Minibinder design against an Okeania polysaccharide biosynthesis domain protein

The target was a polysaccharide biosynthesis domain-containing protein from an unclassified Okeania, and the sequence used may represent just one of its domains.

Target sequence: MINFGDTIALNKKAQFYYNQGKFKEAIAWCYEVIKGQPNFVEVYEIMGIFLQLNGDINAAVRAYIKATEVLLDNGSVYSNLDRCLFDEYGSQIFQLVNDNPGQMSFQEYAYITNVIGGKVPGNFLIFGVGQDSLLWLGVNRGGKTVFLEDDKDWLNQVKVGCENSIEAYLVEYGTRVYLWKSLLEEYSQGNDCLWMVLPEKVLFTKWDFILVDAPAGYSEEKPGRMKSIYMAAKLAMKSGNTDIFIHDCDREVEDIYSDYFFDKGYLINQVHKLKHYSLKRY

The starting design was a helical minibinder of 92 residues: MLRERFEEVKRKARGLLDMDLSDPEVRRRADELAAAVRELRRSADDDPEGRRVARAVAAKIRRFARLIAQGDLKEARLVLAGALREVRQYLS

Predicted starting complex, target first:
Amino acid sequence: MINFGDTIALNKKAQFYYNQGKFKEAIAWCYEVIKGQPNFVEVYEIMGIFLQLNGDINAAVRAYIKATEVLLDNGSVYSNLDRCLFDEYGSQIFQLVNDNPGQMSFQEYAYITNVIGGKVPGNFLIFGVGQDSLLWLGVNRGGKTVFLEDDKDWLNQVKVGCENSIEAYLVEYGTRVYLWKSLLEEYSQGNDCLWMVLPEKVLFTKWDFILVDAPAGYSEEKPGRMKSIYMAAKLAMKSGNTDIFIHDCDREVEDIYSDYFFDKGYLINQVHKLKHYSLKRY
Amino acid sequence: MLRERFEEVKRKARGLLDMDLSDPEVRRRADELAAAVRELRRSADDDPEGRRVARAVAAKIRRFARLIAQGDLKEARLVLAGALREVRQYLS
């Protein structure tokens, strides 16, 4: 009996099937691994890839949904994904991920959609405008969704493309990633160095959901998310009943700032690079 | 040379974005942009961040060309603008 529990061995055999173009054989192999190890998340993801390569797009979407369910159940967090939400949004999420490599994963989109979808419509603040903005508008249909974007040219193009149906505001961060240590030190000494200038309606709205997916922070010269994470914490504390999602927490700065400004007791889950905090009052 | 390849892609993408996308010349310009993106990808092999950005841009430019062929000009414009944003962000 072949042991498929080792992720290294799984990936090597997946690579073998890929290199040989044996997609149907790979799918059959994935089903056999699943029979013996139904909680092995990686096999559902690999099966989704081979299903896509074999042209079985609807089955690929179902495999990724199953990978999400298994990932959350393995994390000891109740995951109960709402089937009706993924009948509606599953294909849209699948297409977003395929069209925008290197952005959020399917599981990250699916997790946010599931948490928010059980609580919409609400007030949803998003740091960053992206190709996924239409997803969030759809999920929060009938609610107030507001975007903050620091790229003027991009924001103008999105507003024109959406015929001004999107509520978005230009903001400035004024930071660089390499400043992250000094900014945190200065803040800890009582200086208000992390505050962002935001529109009054953003400051005075009670936010039900906040997503931090901006600004760029992948290199030292980029603005970094020091101010967006800080402002998300301040707005959530003022609101008093907020779900917060912070992306790219595999990066040192995002990880440290999210842990600093949110009490560890508020962390609900981490899905790949996404941290989910829930701030609730009694 | 990598920055020069990104600058060329930026120039071509901006020029194309400034056009009326129903213009017959758009198809030829899209082909020239796709060629510039292929050269960008070849140049980016030794820079992990450049390679990541070049891959993202290439995916968007392929989708742009497909949307133009399908006549989905509003979505095509937004996808092209997104590719230009990735290039500008890398260069800034």

The site spanned three regions of the target. One was a helix carrying Asp153, Trp154, Gln157 and Val158, flanked by Glu149, Asp151 and Glu163. Another ran from Asp99 into the loop holding Pro101 and Gln103, and the third was a loop containing Ala216, Tyr218 and Lys222. The binder approached mainly with its third and fourth helices, along with part of its first.

All structures and binding effects described here were model predictions, so experiments might show something different. Each design was made from the best one so far, called the current lead, and compared with it.

1. The binder with R77S was predicted to be a far weaker hit than the starting design, which remained the current lead. Binder Arg77, on helix 4, had only grazed target Gln157, yet with serine there the model could not place the binder reliably. So small a contact did not explain the loss. Serine favors helices less than arginine does, and the mutation removed a positive charge near an acidic surface, so either effect may have contributed.

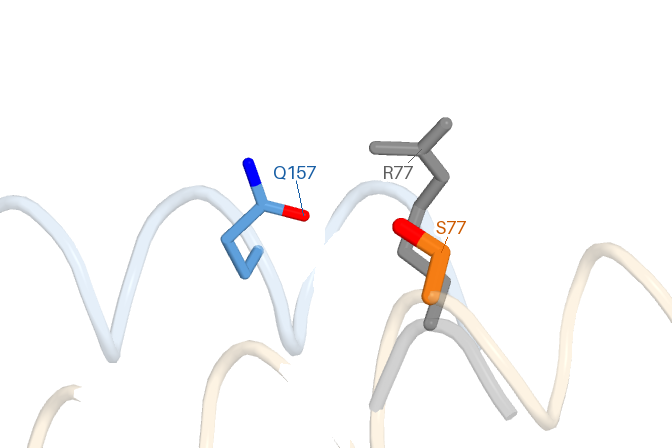
R77S is shown near target Gln157, with the old side chain in gray, the new one in orange and target residues in blue. The close-ups each come from a single predicted structure, whose polar contacts are dashed; some don't hold up in repeat predictions, and the text doesn't count them.

2. For variant R85K, predicted target affinity was higher than that of the current lead. Binder Arg85, on helix 4, had formed a salt bridge with target Glu149 and rested against Trp154. Lysine preserved both interactions and also packed against target Asp151. Its slimmer tip may have fitted better between these residues while still supplying a positive charge. R85K was carried forward.

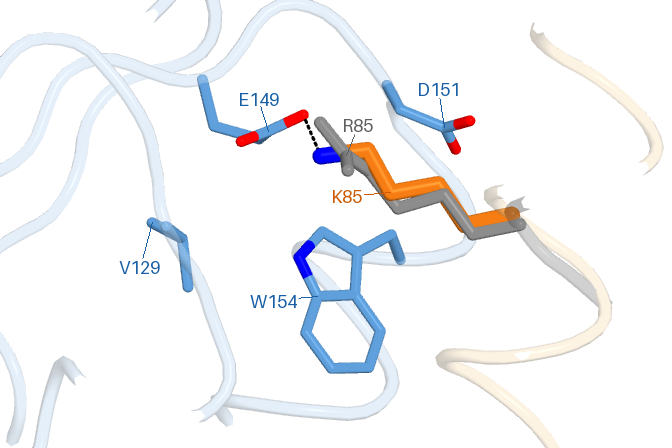
R85K is shown with target Val129, Glu149, Asp151 and Trp154.

3. For R88L, computed binding to the target was much lower, and the mutation was dropped. Binder Arg88, about one helical turn beyond Lys85, had made a salt bridge with target Asp151. The leucine variant had no dependable bound structure. A hydrocarbon side chain cannot pair with a carboxylate, so losing the salt bridge was a likely cause.

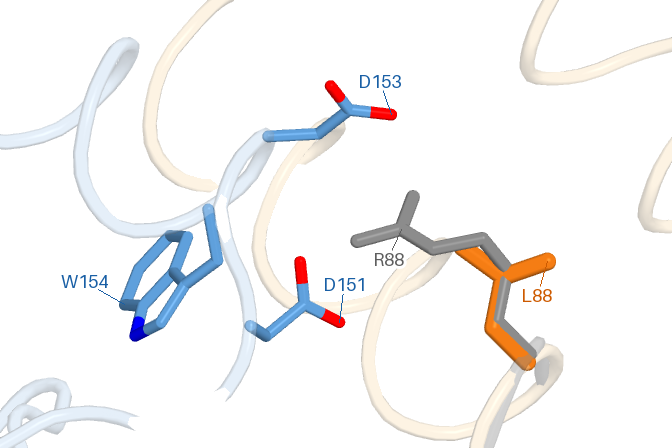
R88L, laid onto the earlier design's pose, is shown with target Asp151, Asp153 and Trp154.

4. Our model suggested that E86Q severely hindered recognition of the target. Binder Glu86, on helix 4, had hydrogen-bonded to target Gln103, whereas the glutamine variant could not be docked with confidence. Glutamine is nearly the same size and can also form hydrogen bonds, so the contact alone did not account for the result. The charged carboxylate may have been a better acceptor, or may have stabilized the binder among its many basic residues. Glu86 was retained.

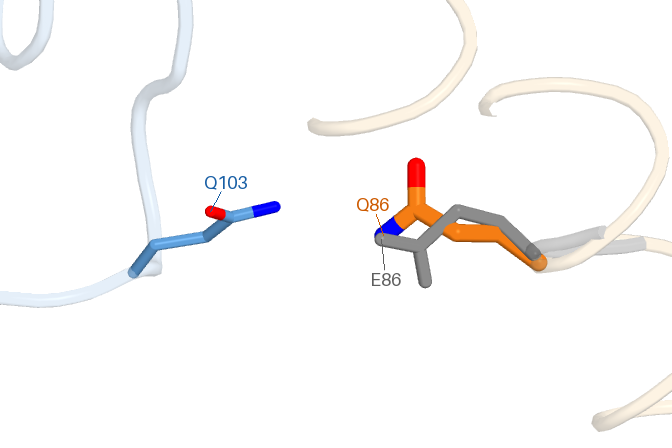
E86Q is shown with target Gln103.

5. The R88I variant's predicted affinity was far lower than that of the current lead. Isoleucine removed the salt bridge between binder Arg88 and target Asp151, and the binder's placement became uncertain. Two differently shaped hydrophobic side chains had now fared alike here, which pointed toward the missing charge as the problem. The lead was unchanged.

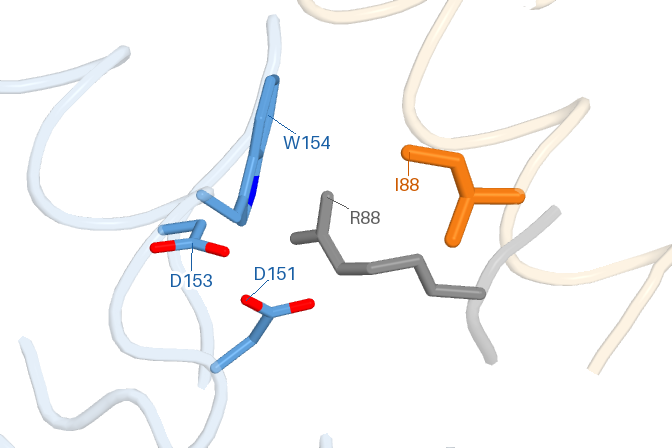
R88I is shown with target Asp151, Asp153 and Trp154.

6. The V53I variant was predicted to engage the target much less strongly than the current lead did. Binder Val53, on helix 3, had packed against target Tyr218, but no convincing complex emerged with isoleucine. The mutation added only one carbon and kept the side chain hydrophobic, suggesting that there was little spare room, either against the tyrosine or within the binder. Valine stayed.

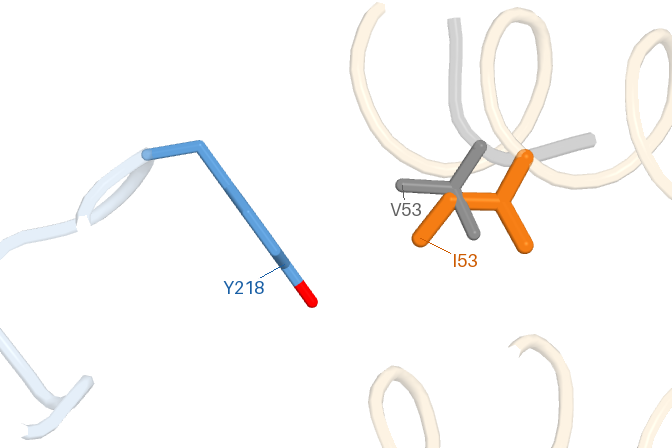
V53I is shown with target Tyr218.

7. The binder with E49D was a stronger predicted hit than the current lead. At this helix 3 position, both glutamate and the shorter aspartate packed against target Tyr218. The difference appeared nearby, where binder Arg52 no longer lay close to target Arg251. Relieving that repulsion between positive charges may have explained the gain, an example of how a mutation can act through a neighbor. The lead became R85K + E49D.

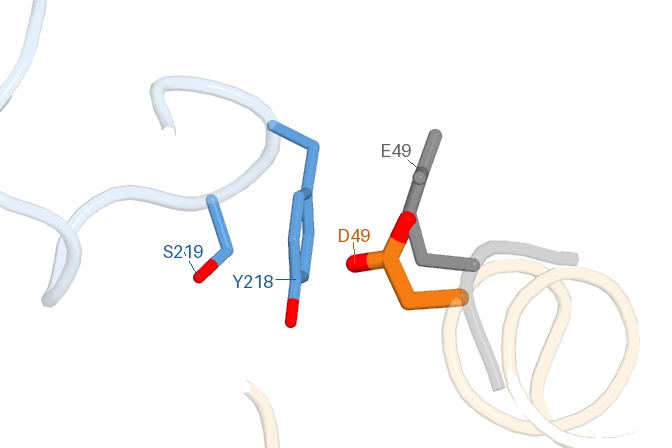
E49D is shown with target Tyr218 and Ser219.

8. Variant A56E had a computed affinity similar to that of the current lead. Binder Ala56, on helix 3, had made only glancing contact with target Pro101, while glutamate reached target Gln103 and formed a hydrogen bond. The cost of stripping water from a charged group and fixing a flexible side chain may have offset that new bond. The mutation was not kept.

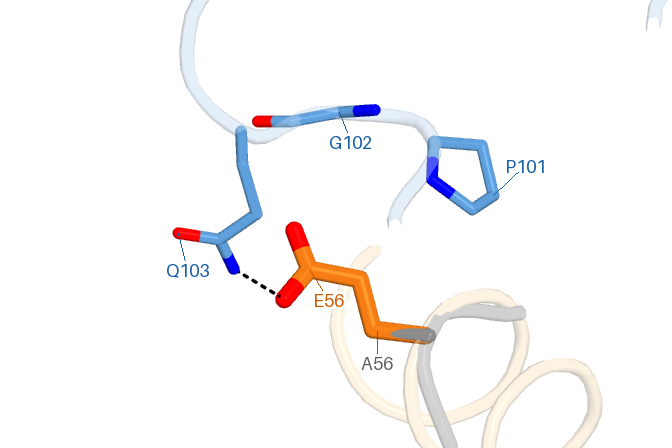
A56E is shown with target Pro101, Gly102 and Gln103.

9. For L78N, predicted binding fell sharply. Binder Leu78, on helix 4, had lain against target Val158 and Gly161, and with asparagine the model found no reliable binding mode. Valine and glycine offer a shallow surface with no polar side chains, which suits leucine. A polar amide probably covered this patch poorly, and Leu78 remained in the lead.

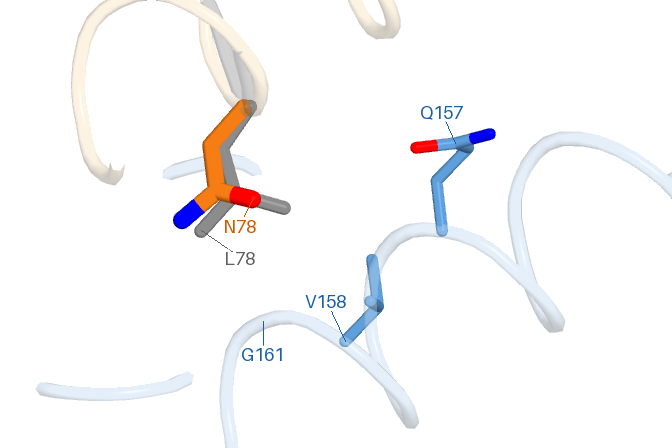
L78N, laid onto the earlier design's pose, is shown with target Gln157, Val158 and Gly161.

10. Our model suggested that R14M greatly impaired recognition of the target, so it was set aside. Binder Arg14 had reached from helix 1 to form a salt bridge with target Asp153. The methionine variant's position on the target was unresolved. Methionine is long and flexible like arginine but uncharged, implying that length alone was insufficient opposite this aspartate.

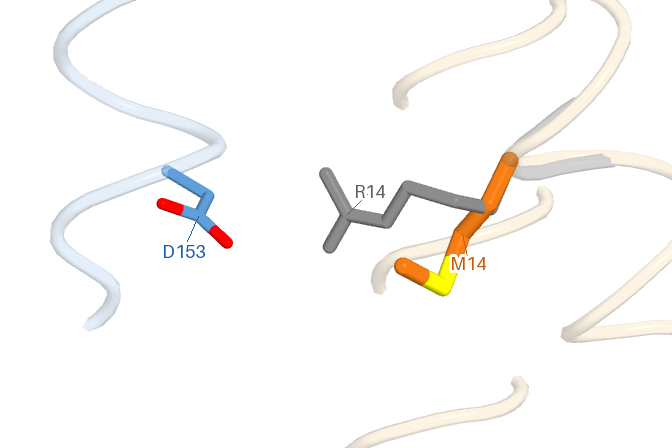
R14M, laid onto the earlier design's pose, is shown with target Asp153.

11. The R88A variant's modelled affinity was well below that of the current lead, and it was discarded. Binder position 88 again lost its salt bridge with target Asp151, and again no trustworthy complex resulted. Alanine is small and favors helices, so crowding was an unlikely cause. Together with the leucine and isoleucine results, this supported a need for arginine's charged, hydrogen-bonding tip.

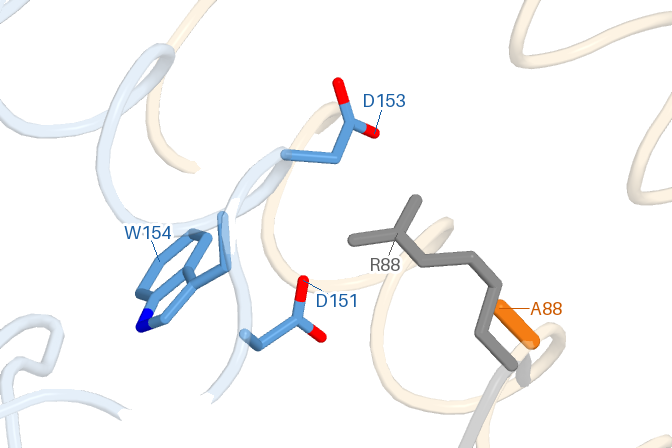
R88A is shown with target Asp151, Asp153 and Trp154.

12. The L78K variant was expected to engage the target far less strongly than the current lead did. Binder Leu78 had covered target Val158 and Gly161, whereas lysine left the binding arrangement undefined. Lysine has a long hydrocarbon stem, but it is unbranched and ends in a charge. With both a neutral polar residue and a charged one disfavored, this position appeared to need hydrophobic packing, and leucine was kept.

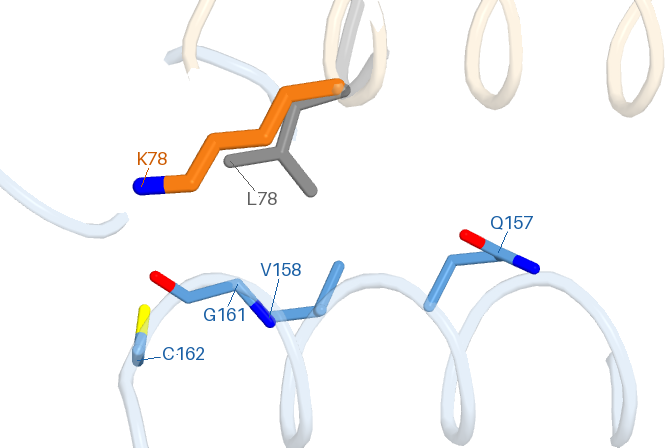
L78K, laid onto the earlier design's pose, is shown with target Gln157, Val158, Gly161 and Cys162.

13. The binder with R63K was predicted to be a stronger hit than the current lead. Binder Arg63, on helix 3, had packed against target Asp99 and formed a salt bridge with it, and lysine did both as well. The contacts therefore did not explain the improvement, although lysine's smaller charged group may have been easier to accommodate. The lead became R85K + E49D + R63K.

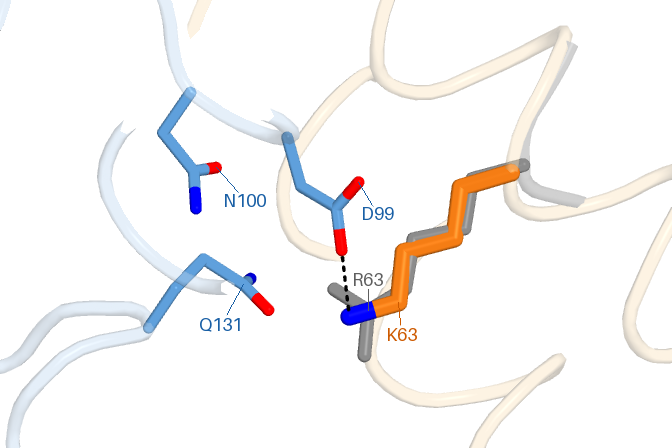
R63K is shown with target Asp99, Asn100 and Gln131.

14. For variant L17E, predicted target affinity was much lower than the current lead's. Binder Leu17, on helix 1, had only brushed target Gln157, and glutamate made no consistent contact with the target. The effects spread further: binder Arg14 lost its salt bridge with target Asp153, and binder Leu78 lost contact with target Gly161. The new negative charge may have drawn Arg14 away or been repelled by the acidic surface. The mutation was not adopted.

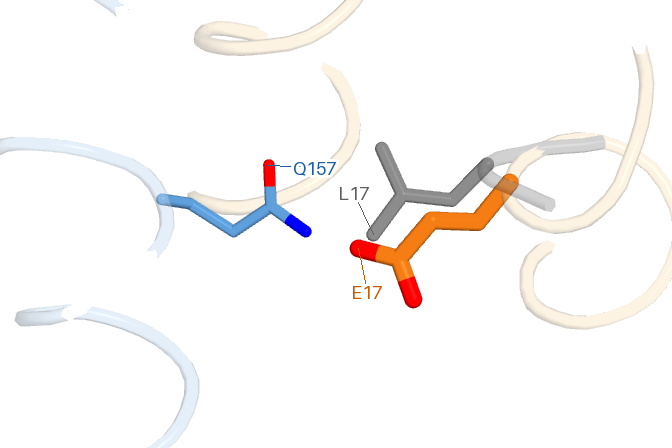
L17E is shown with target Gln157.

15. For Q89V, computed binding to the target was higher. Binder Gln89, near the end of helix 4, had packed against target Ala216 and made a backbone hydrogen bond with Lys222. Valine preserved that bond and exchanged the Ala216 contact for packing against target Tyr218 and Lys222. A compact hydrophobic side chain plausibly suited the aromatic ring and the lysine's hydrocarbon stem better than an amide did. Q89V was carried forward.

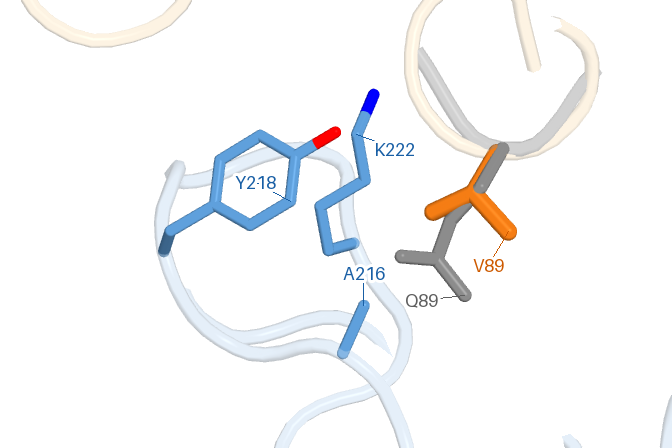
Q89V is shown with target Ala216, Tyr218 and Lys222.

The best design overall was R85K + E49D + R63K + Q89V. It was predicted to bind far better than the starting design, and its interface was modelled with confidence.

Final sequence: MLRERFEEVKRKARGLLDMDLSDPEVRRRADELAAAVRELRRSADDDPDGRRVARAVAAKIRKFARLIAQGDLKEARLVLAGALKEVRVYLS

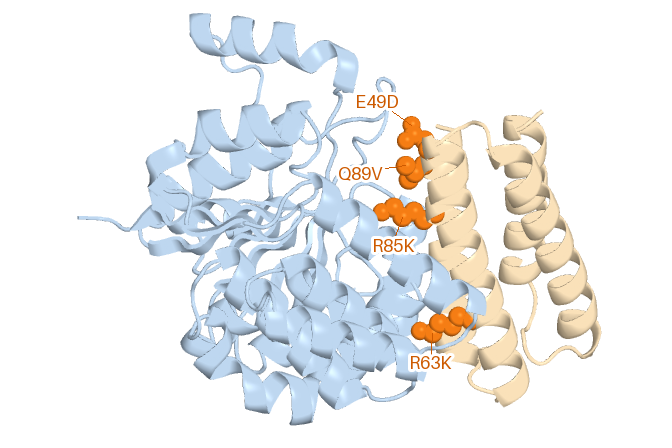
The whole final complex is shown with the target in pale blue, the binder in pale orange and the side chains that differ from the start as orange spheres.

The predictions favored a binder that met the target's acidic residues with positive charges. Binder Arg14 paired with target Asp153 and Arg88 with Asp151, and neither tolerated the uncharged replacements tried. Lysine was preferred to arginine at binder position 85, facing Glu149, and at position 63, facing Asp99. Binder Arg66 and Lys74 also formed salt bridges, with Asp99 and Glu163 respectively, but were not varied.

The predictions also favored closely fitted hydrophobic side chains: binder Leu78 over target Val158 and Gly161, and Val53 and Val89 by target Tyr218. The binder's C-terminal end held target Lys222 through backbone hydrogen bonds. Aspartate was preferred at binder position 49, possibly because it helped keep Arg52 away from target Arg251.

The changes to avoid, according to the model, were removing the charge at binder position 14 or 88, placing a polar residue at 78, enlarging Val53 and introducing an acid at 17. Binder Arg77 and Glu86 were also best preserved, even though their direct contacts with the target looked modest.